User: A phenylalanine lies on a strand in the target site, among aliphatic and charged side chains. The target is a DUF6916 domain-containing protein from Alphaproteobacteria, and the binder is an antibody Fv.

Target: MTALSLSDFTAGAVYDVAAGDAVFPLTLDRVQALADSGREGGAFRLEFVGPDAPVLPQAIYRFAGAGDAHEIFIVPIARDAGGVRYEAVFY

Starting Fv: VH: QVQLVQSGAEVKKPGASVKVSCKASGYTNDFYWMHWVRQAPGQGLEWMGYIFFFDGSTNYHQNFKDRVTMTRDTSISTAYMELSRLRSDDTAVYYCARTNYDPPPTLGLAPWGQGTTVTVSS VL: DIVMSQSPSSLSASVGDRVTITCKSSQSLSPYDNAGNLLAWYQQKPGKSPKLLIYWASKLASGVPDRFSGSGSGTDFTLTISSLQPEDFATYYCQQALTSYTFGQGTKLEIK

Predicted structure:
């Protein structure tokens, strides 16, 4: 298993996010480097935007995009004009 | 900065119910999780569950799901935890605590309420 | 539930000592494709609410003195106090934030 890095993510990419039997489109809106934590692959955070409803609870979800699928822990952090905003932190 | 203020101490008999309140001040956003954690005398911390303040959805620990109800009133920024069919081993301090939002958001619990002592005795 | 085991259960130390507390989880807190180490540390003084010290295993919470540090990944985590101060005598808890928010049983740090 290779550690994910900031370069594995491109802003604007859309992921199919599986939650139970349903699939939700989450768009990667922001990719932000963080101060070094010592993590292999670097420290960074991602912000995704998904539909207004439902709010996906914090958990690990399978993100399927153009490349390989990823298991990413996300936390809903806000609701704005674009929908529900989620954060993933790699630290 | 957010502060959480809880309702006062309660004395109950076995079989009764208790409802503890937790009022948030200094913050108007409803997009957060309020957790409830209890601590029996001389014991460690025990997570009971959380409520999403925005839509009222809940997640209860298996040990409490048959007896706990978590609710909230958005108009007064107050969360509630009700525990029914009380037993003597439910004697504890009950805390509310919310998910910390310090950009970037964290998964730690901060702030915490001051605690509400619930005593269950015959 | 993910079980969180702290060691030691209690510890006596003097002001100025370096103190280390460990926490082990029954499952990895850095699952596939990694969302970080989902572990927090809290300090609790008698009669007071817990106070968040560290999150993501190693990130200091705002306002926490830098004599506190966290390390570890996967299942093995450590809280270190580099030079113990009088106000640091308390009980310390680890907590996983992956599922069910389970706490360790606590480590009581007492003045020698």
């Amino acid at each position: 298993m290779t550690a994910l890095s900031l370069s594995d993510f491109t802003a604007g990419a859309v992921y199919d996010v599986a939650a139970g039997d349903a699939v939700f489109p989450l768009t990667l809106d922001r990719v932000q480097a963080l101060a070094d934590s010592g993590r292999e692959g670097g420290a960074f955070r991602l912000e995704f935007v998904g539909p207004d409803a439902p709010v996906l609870p914090q958990a690990i979800y399978r993100f399927a995009g153009a490349g390989d699928a990823h298991e990413i822990f996300i936390v809903p952090i806000a609701r704005d004009a674009g929908g529900v905003r989620y954060e993933a932190v790699f630290y | 900065q957010v502060q959480l203020v809880q309702s006062g101490a309660e004395v109950k008999k076995p079989g009764a119910s208790v409802k503890v309140s937790c009022k948030a001040s200094g913050y108007t956003n409803d997009f957060y999780w309020m957790h409830w954690v209890r601590q029996a005398p001389g014991q460690g911390l025990e997570w009971m569950g959380y409520i999403f303040f925005f839509d009222g959805s809940t997640n209860y620990h298996q040990n409490f799901k048959d007896r706990v109800t978590m609710t909230r009133d958005t108009s007064i920024s107050t969360a509630y935890m009700e525990l029914s069919r009380l037993r003597s081993d439910d004697t504890a301090v009950y805390y509310c605590a919310r998910t910390n939002y310090d950009p970037p958001p964290t998964l730690g619990l901060a702030p915490w309420g001051q605690g509400t002592t619930v005593t269950v005795s015959s | 539930d993910i079980v969180m085991s702290q060691s030691p259960s209690s510890l006596s130390a003097s002001v100025g000592d370096r103190v280390t507390i460990t926490c082990k989880s029954s499952q990895s807190l850095s699952p596939y494709d990694n969302a970080g180490n989902l572990l927090a540390w809290y300090q609790q003084k008698p009669g007071k609410s817990p106070k968040l010290l560290i999150y993501w295993a190693s990130k200091l919470a705002s306002g926490v003195p830098d004599r506190f540090s966290g390390s570890g990944s996967g299942t093995d985590f450590t809280l270190t106090i580099s030079s113990l101060q009088p106000e640091d005598f308390a009980t310390y808890y680890c907590q996983q934030a992956l599922t069910s928010y389970t706490f360790g049983q606590g480590t009581k740090l007492e003045i020698k």

How should I read the mutants?

Expert: Every structure and outcome here comes from a model's prediction, with nothing measured. Numbering is sequential along each chain. Binder residues carry HC (heavy chain) or LC (light chain), and unmarked residues are the target's. Each mutant is built on the running best and compared with it.

User: HC Phe31 rests on Val55 and Pro76 through Arg79, and LC Trp56 on Val89 and Tyr91. What does HC F31D/LC W56M do?

Expert: It is predicted to be strongly deleterious, with no reliable binding pose. A charge probably suits the largely nonpolar Val55 patch poorly, though either edit could be responsible.

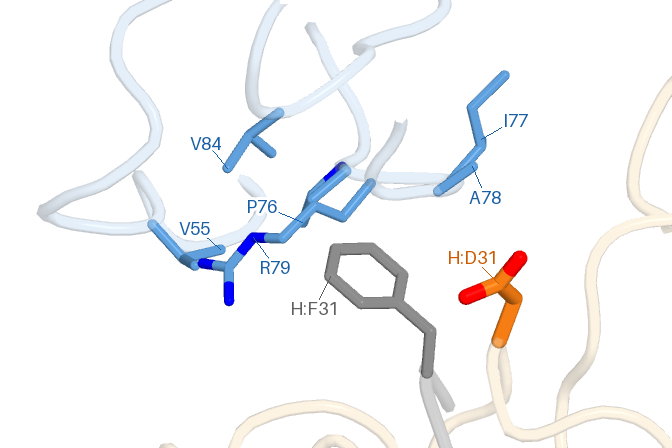
HC F31D beside Val55 and Pro76 through Arg79, with the old side chain gray, the new one orange and target residues blue. Throughout, dashed lines are the polar contacts of just the one model drawn; only those that persist from model to model count as bonds in the text.

User: And LC W56Q/K59P, where both original residues touch Tyr91?

Expert: That is computed to be unfavorable, and the docking is uncertain. Lost aromatic packing or backbone strain from proline could explain it.

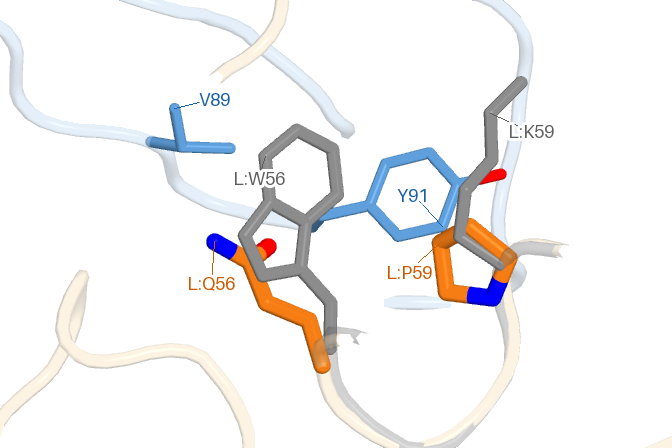
LC W56Q/K59P near Val89 and Tyr91, overlaid on the earlier pose.

User: HC Phe54 lies against Arg79, while LC Ser58 grazes Tyr91. What about HC F54I/LC S58Y?

Expert: The pair is predicted to be neutral, so the start remains the running best. Isoleucine keeps Arg79, and the new tyrosine meets Tyr91 as LC Trp56 loses it, perhaps an even trade.

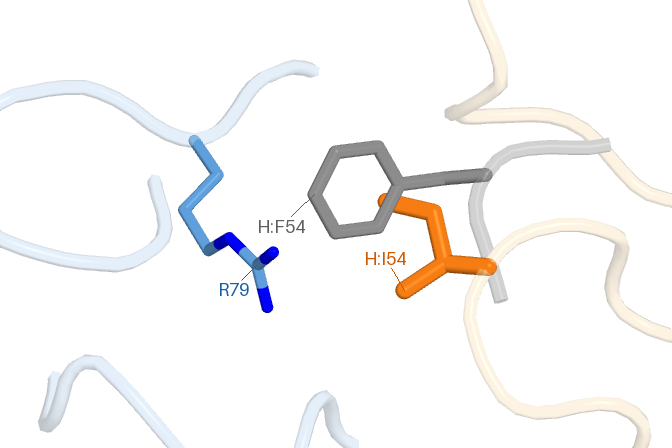
HC F54I beside Arg79.

User: LC Asp33 touches Leu4 and His70 and hydrogen-bonds to the Glu71 backbone. How does LC D33R/W56L fare?

Expert: It is computed to be very unfavorable. Without a dependable pose, the charge reversal and the lost ring over Val89 are both suspects.

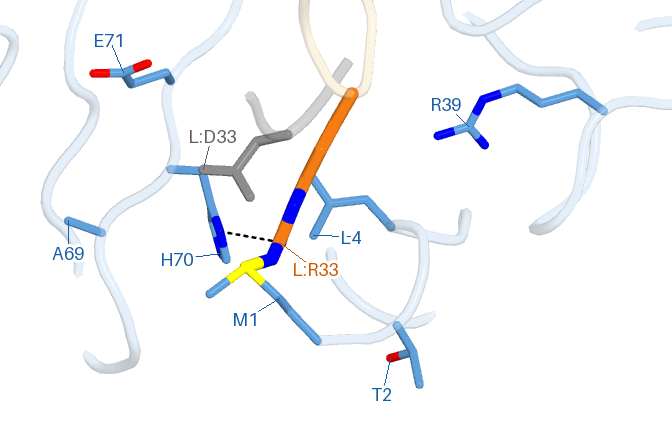
LC D33R near Leu4, His70 and Glu71.

User: HC F31V/P105G changes the ring on the Val55 patch and a proline touching Ile77 and Glu87. What follows?

Expert: This mutant is predicted to be deleterious and cannot be placed confidently. Valine may underfill the patch, and glycine may loosen CDR-H3.

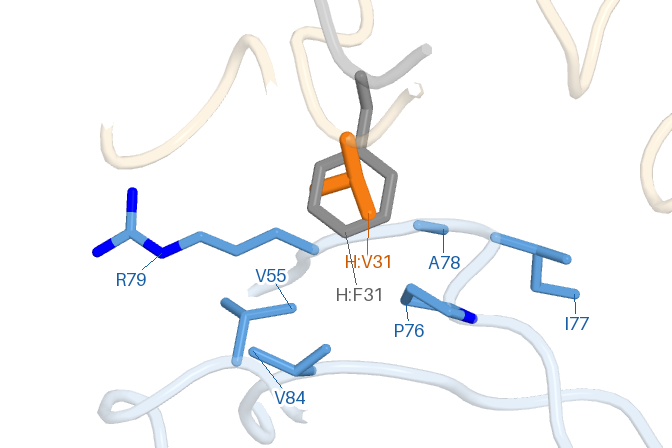
HC F31V near Val55, Pro76 and Ile77.

User: HC Tyr50 has no stable contact, and LC Tyr101 hydrogen-bonds to Gln58. What of HC Y50V/LC Y101H?

Expert: Replacing both is predicted to be highly deleterious. No trustworthy pose emerges; the Gln58 bond may matter, or these rings may support neighboring loops.

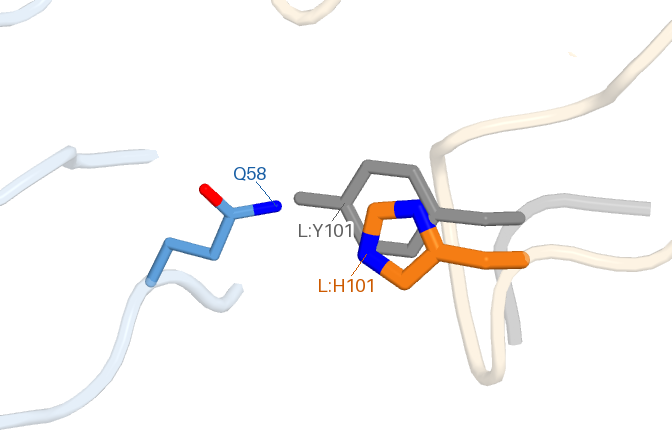
LC Y101H beside Gln58.

User: LC D33L/L98I alters the aspartate at Glu71 and a leucine brushing Ile60. Does it matter?

Expert: It is predicted to be neutral and is not kept. LC Leu33 still touches Glu71, and LC Ile98 skims Ile60 and Phe73, so the aspartate's hydrogen bond seems dispensable.

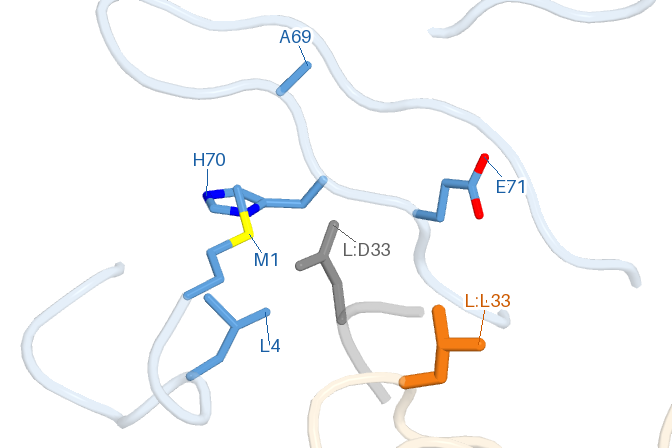
LC D33L near His70 and Glu71.

User: HC Pro103 makes no lasting contact, whereas HC Pro105 meets Ile77 and Glu87. What about HC P103E/P105M?

Expert: Computed to be strongly favorable, this becomes the running best. HC Glu103 forms salt bridges with Arg30 and Arg45, despite the nearby negative Glu47. HC Met105 covers Val75 and Val89, and its backbone hydrogen-bonds to Glu87, plausibly through the NH that proline lacks. Neither edit can be credited alone.

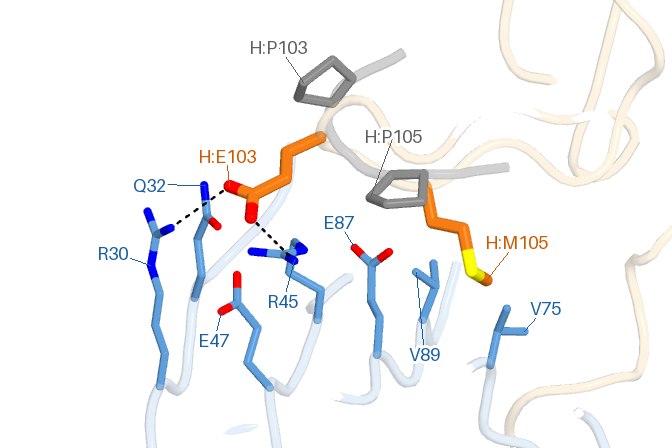
HC P103E/P105M among Arg30, Arg45, Val75, Glu87 and Val89.

User: HC Phe31 keeps its patch, and LC Asp33 now touches only Leu4. And HC F31Y/LC D33Q?

Expert: That is predicted to be severely deleterious. The tyrosine hydrogen-bonds to Arg79 and reaches Val84 but leaves Pro76, while the glutamine's backbone bonds to Arg39. Perhaps the added hydroxyl unseats the ring.

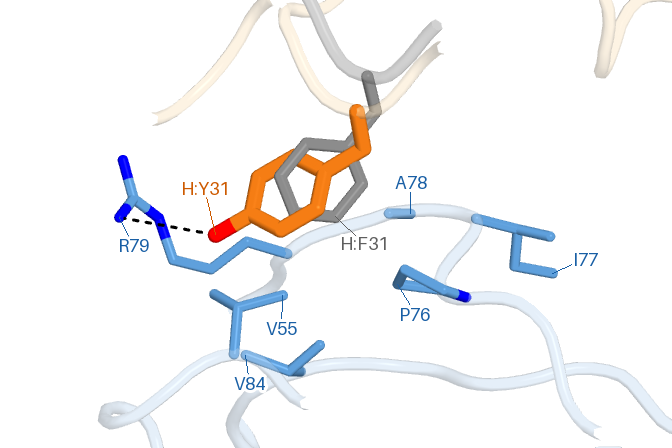
HC F31Y near Pro76, Arg79 and Val84.

User: HC Phe52 touches Val55. LC Asn34 sits against Phe73 and Phe90, hydrogen-bonding to the Phe73 backbone. What does HC F52R/LC N34Y give?

Expert: It is computed to be highly unfavorable, leaving the pose unresolved. Arginine brings charge to a nonpolar contact, and tyrosine may be too large to bond as asparagine does.

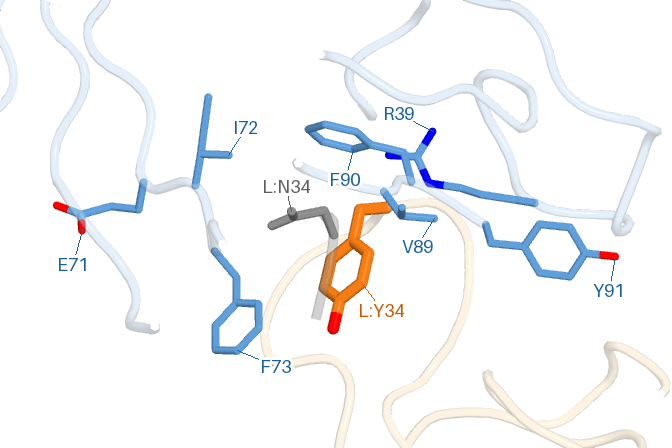
LC N34Y near Phe73 and Phe90, overlaid on the earlier pose.

User: What if HC F31H/LC W56F puts different rings against Val55 and Val89, respectively?

Expert: The swap is predicted to be strongly deleterious, with no convincing placement. Aromaticity alone seems insufficient for at least one position.

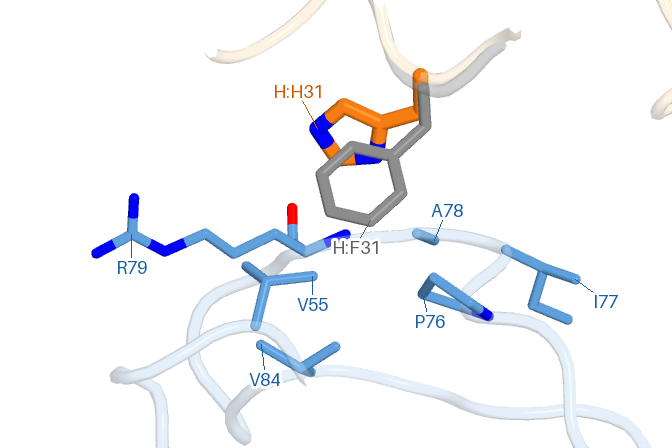
HC F31H near Val55 and Pro76, overlaid on the earlier pose.

User: HC Asn100 has no consistent target contact, and LC Pro31 only grazes Ile60. How about HC N100G/LC P31K?

Expert: This pair is predicted to be beneficial and is carried forward. Neither new residue holds a contact, so the effect may come through loop shape. HC Tyr101 gains a hydrogen bond to Arg45, HC Tyr50 reaches Gln58, and LC Asp33 pairs backbones with Glu71, although HC Glu103 loses its salt bridges.

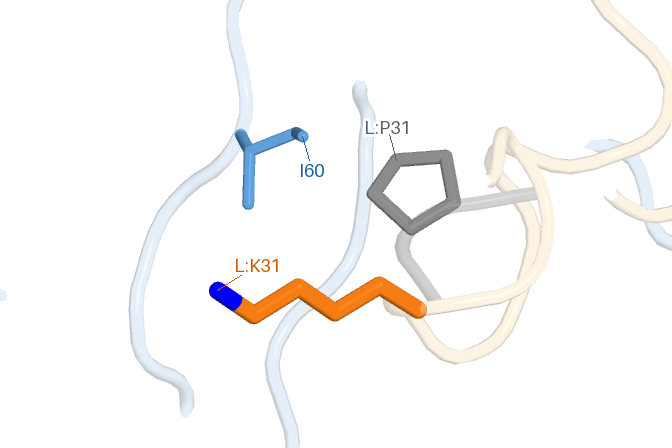
LC P31K near Ile60.

User: HC Phe31 sits as before, and LC Trp56 now also reaches Leu34. What comes of HC F31I/LC W56I?

Expert: By a wide margin, it is computed to be unfavorable. HC Ile31 keeps the same neighbors, but LC Ile56 loses Leu34 and Val89. That suggests tryptophan's breadth matters, without isolating it.

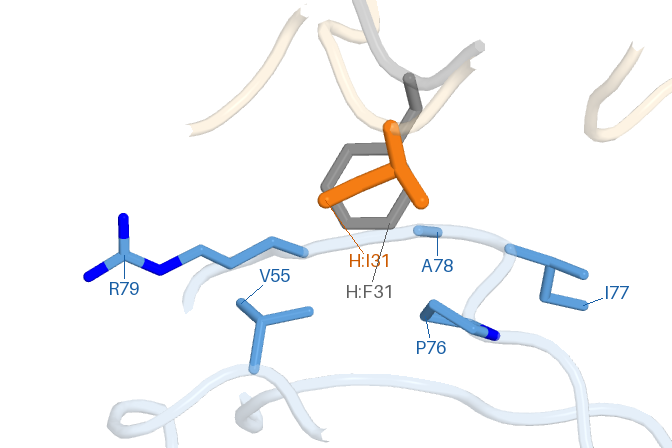
HC F31I against Val55 and Pro76 through Arg79.

User: HC Tyr101 bonds to Arg45 and touches Ile77, while HC Met105 lies on Val75 and Ile77. And HC Y101V/M105N?

Expert: Together they are predicted to be deleterious. Valine loses touch with the target, and asparagine keeps only the backbone bond to Glu87. Reduced packing and the missing Arg45 bond are likely causes.

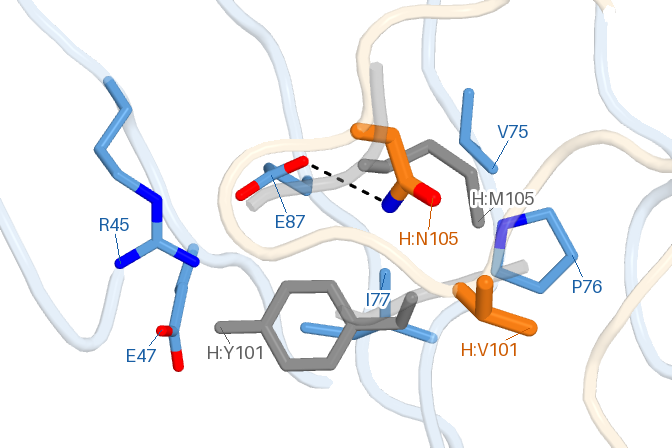
HC Y101V/M105N near Arg45, Val75, Ile77 and Glu87.

User: HC M105T/LC D33S changes that same methionine and the aspartate now contacting Leu4, Arg39 and Glu71. What happens?

Expert: It is computed to be favorable and becomes the running best. HC Thr105 keeps Val75 and the backbone bond while adding a hydrogen bond to Glu87; LC Ser33 merely brushes Glu71. Threonine's methyl and hydroxyl may suit this mixed surface, though serine could contribute.

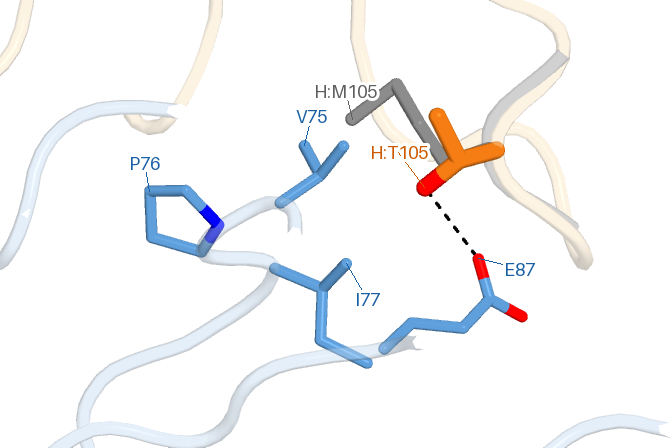
HC M105T beside Val75, Ile77 and Glu87.

User: HC Phe54 touches Val55 and Arg79, and HC Thr105 holds Val75 and Glu87. What about HC F54Y/T105P?

Expert: This is predicted to be sharply deleterious. Tyrosine hydrogen-bonds to Arg79 but leaves Val55, proline has no stable contact, and HC Tyr101 loses Arg45. Proline's inability to donate hydrogen bonds probably contributes.

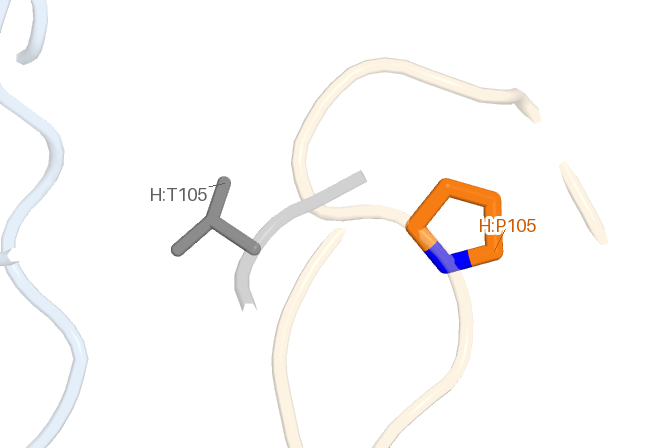
HC T105P with the old binder overlaid on the new pose and no target residue close enough to draw.

User: Which design is best overall?

Expert: The one carrying HC N100G/P103E/P105T and LC P31K/D33S. It is computed to be far more favorable than the start, with a confidently modelled interface.

Final Fv: VH: QVQLVQSGAEVKKPGASVKVSCKASGYTNDFYWMHWVRQAPGQGLEWMGYIFFFDGSTNYHQNFKDRVTMTRDTSISTAYMELSRLRSDDTAVYYCARTGYDEPTTLGLAPWGQGTTVTVSS VL: DIVMSQSPSSLSASVGDRVTITCKSSQSLSKYSNAGNLLAWYQQKPGKSPKLLIYWASKLASGVPDRFSGSGSGTDFTLTISSLQPEDFATYYCQQALTSYTFGQGTKLEIK

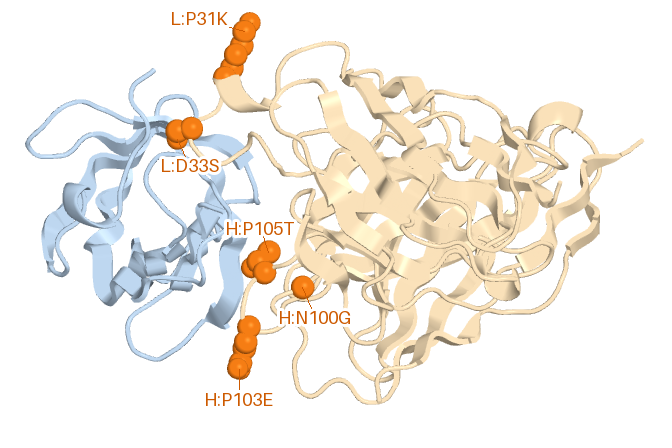
The final complex, with the target pale blue, the binder pale orange and changed side chains as orange spheres.

User: What does this target want from a binder?

Expert: The predictions favor phenylalanine at HC 31 on Val55 and Pro76 through Arg79, and tryptophan at LC 56 over Val89 and Tyr91. Around Phe73, the best model places HC Leu107, LC Leu38 and LC Leu98, with the small amide of LC Asn34 bonding to the target's backbone. The predictions also favor a nonpolar ring at HC 52 and hydrogen bonds from HC Thr105 to Glu87, HC Tyr101 to Arg45 and LC Tyr101 to Gln58. LC 33 appears more tolerant.

They argue against replacing HC Phe31 or LC Trp56, even with other rings, and against proline at HC 105, charge at HC 52 or bulk at LC 34. Because the edits come in pairs, each single-position preference remains an inference.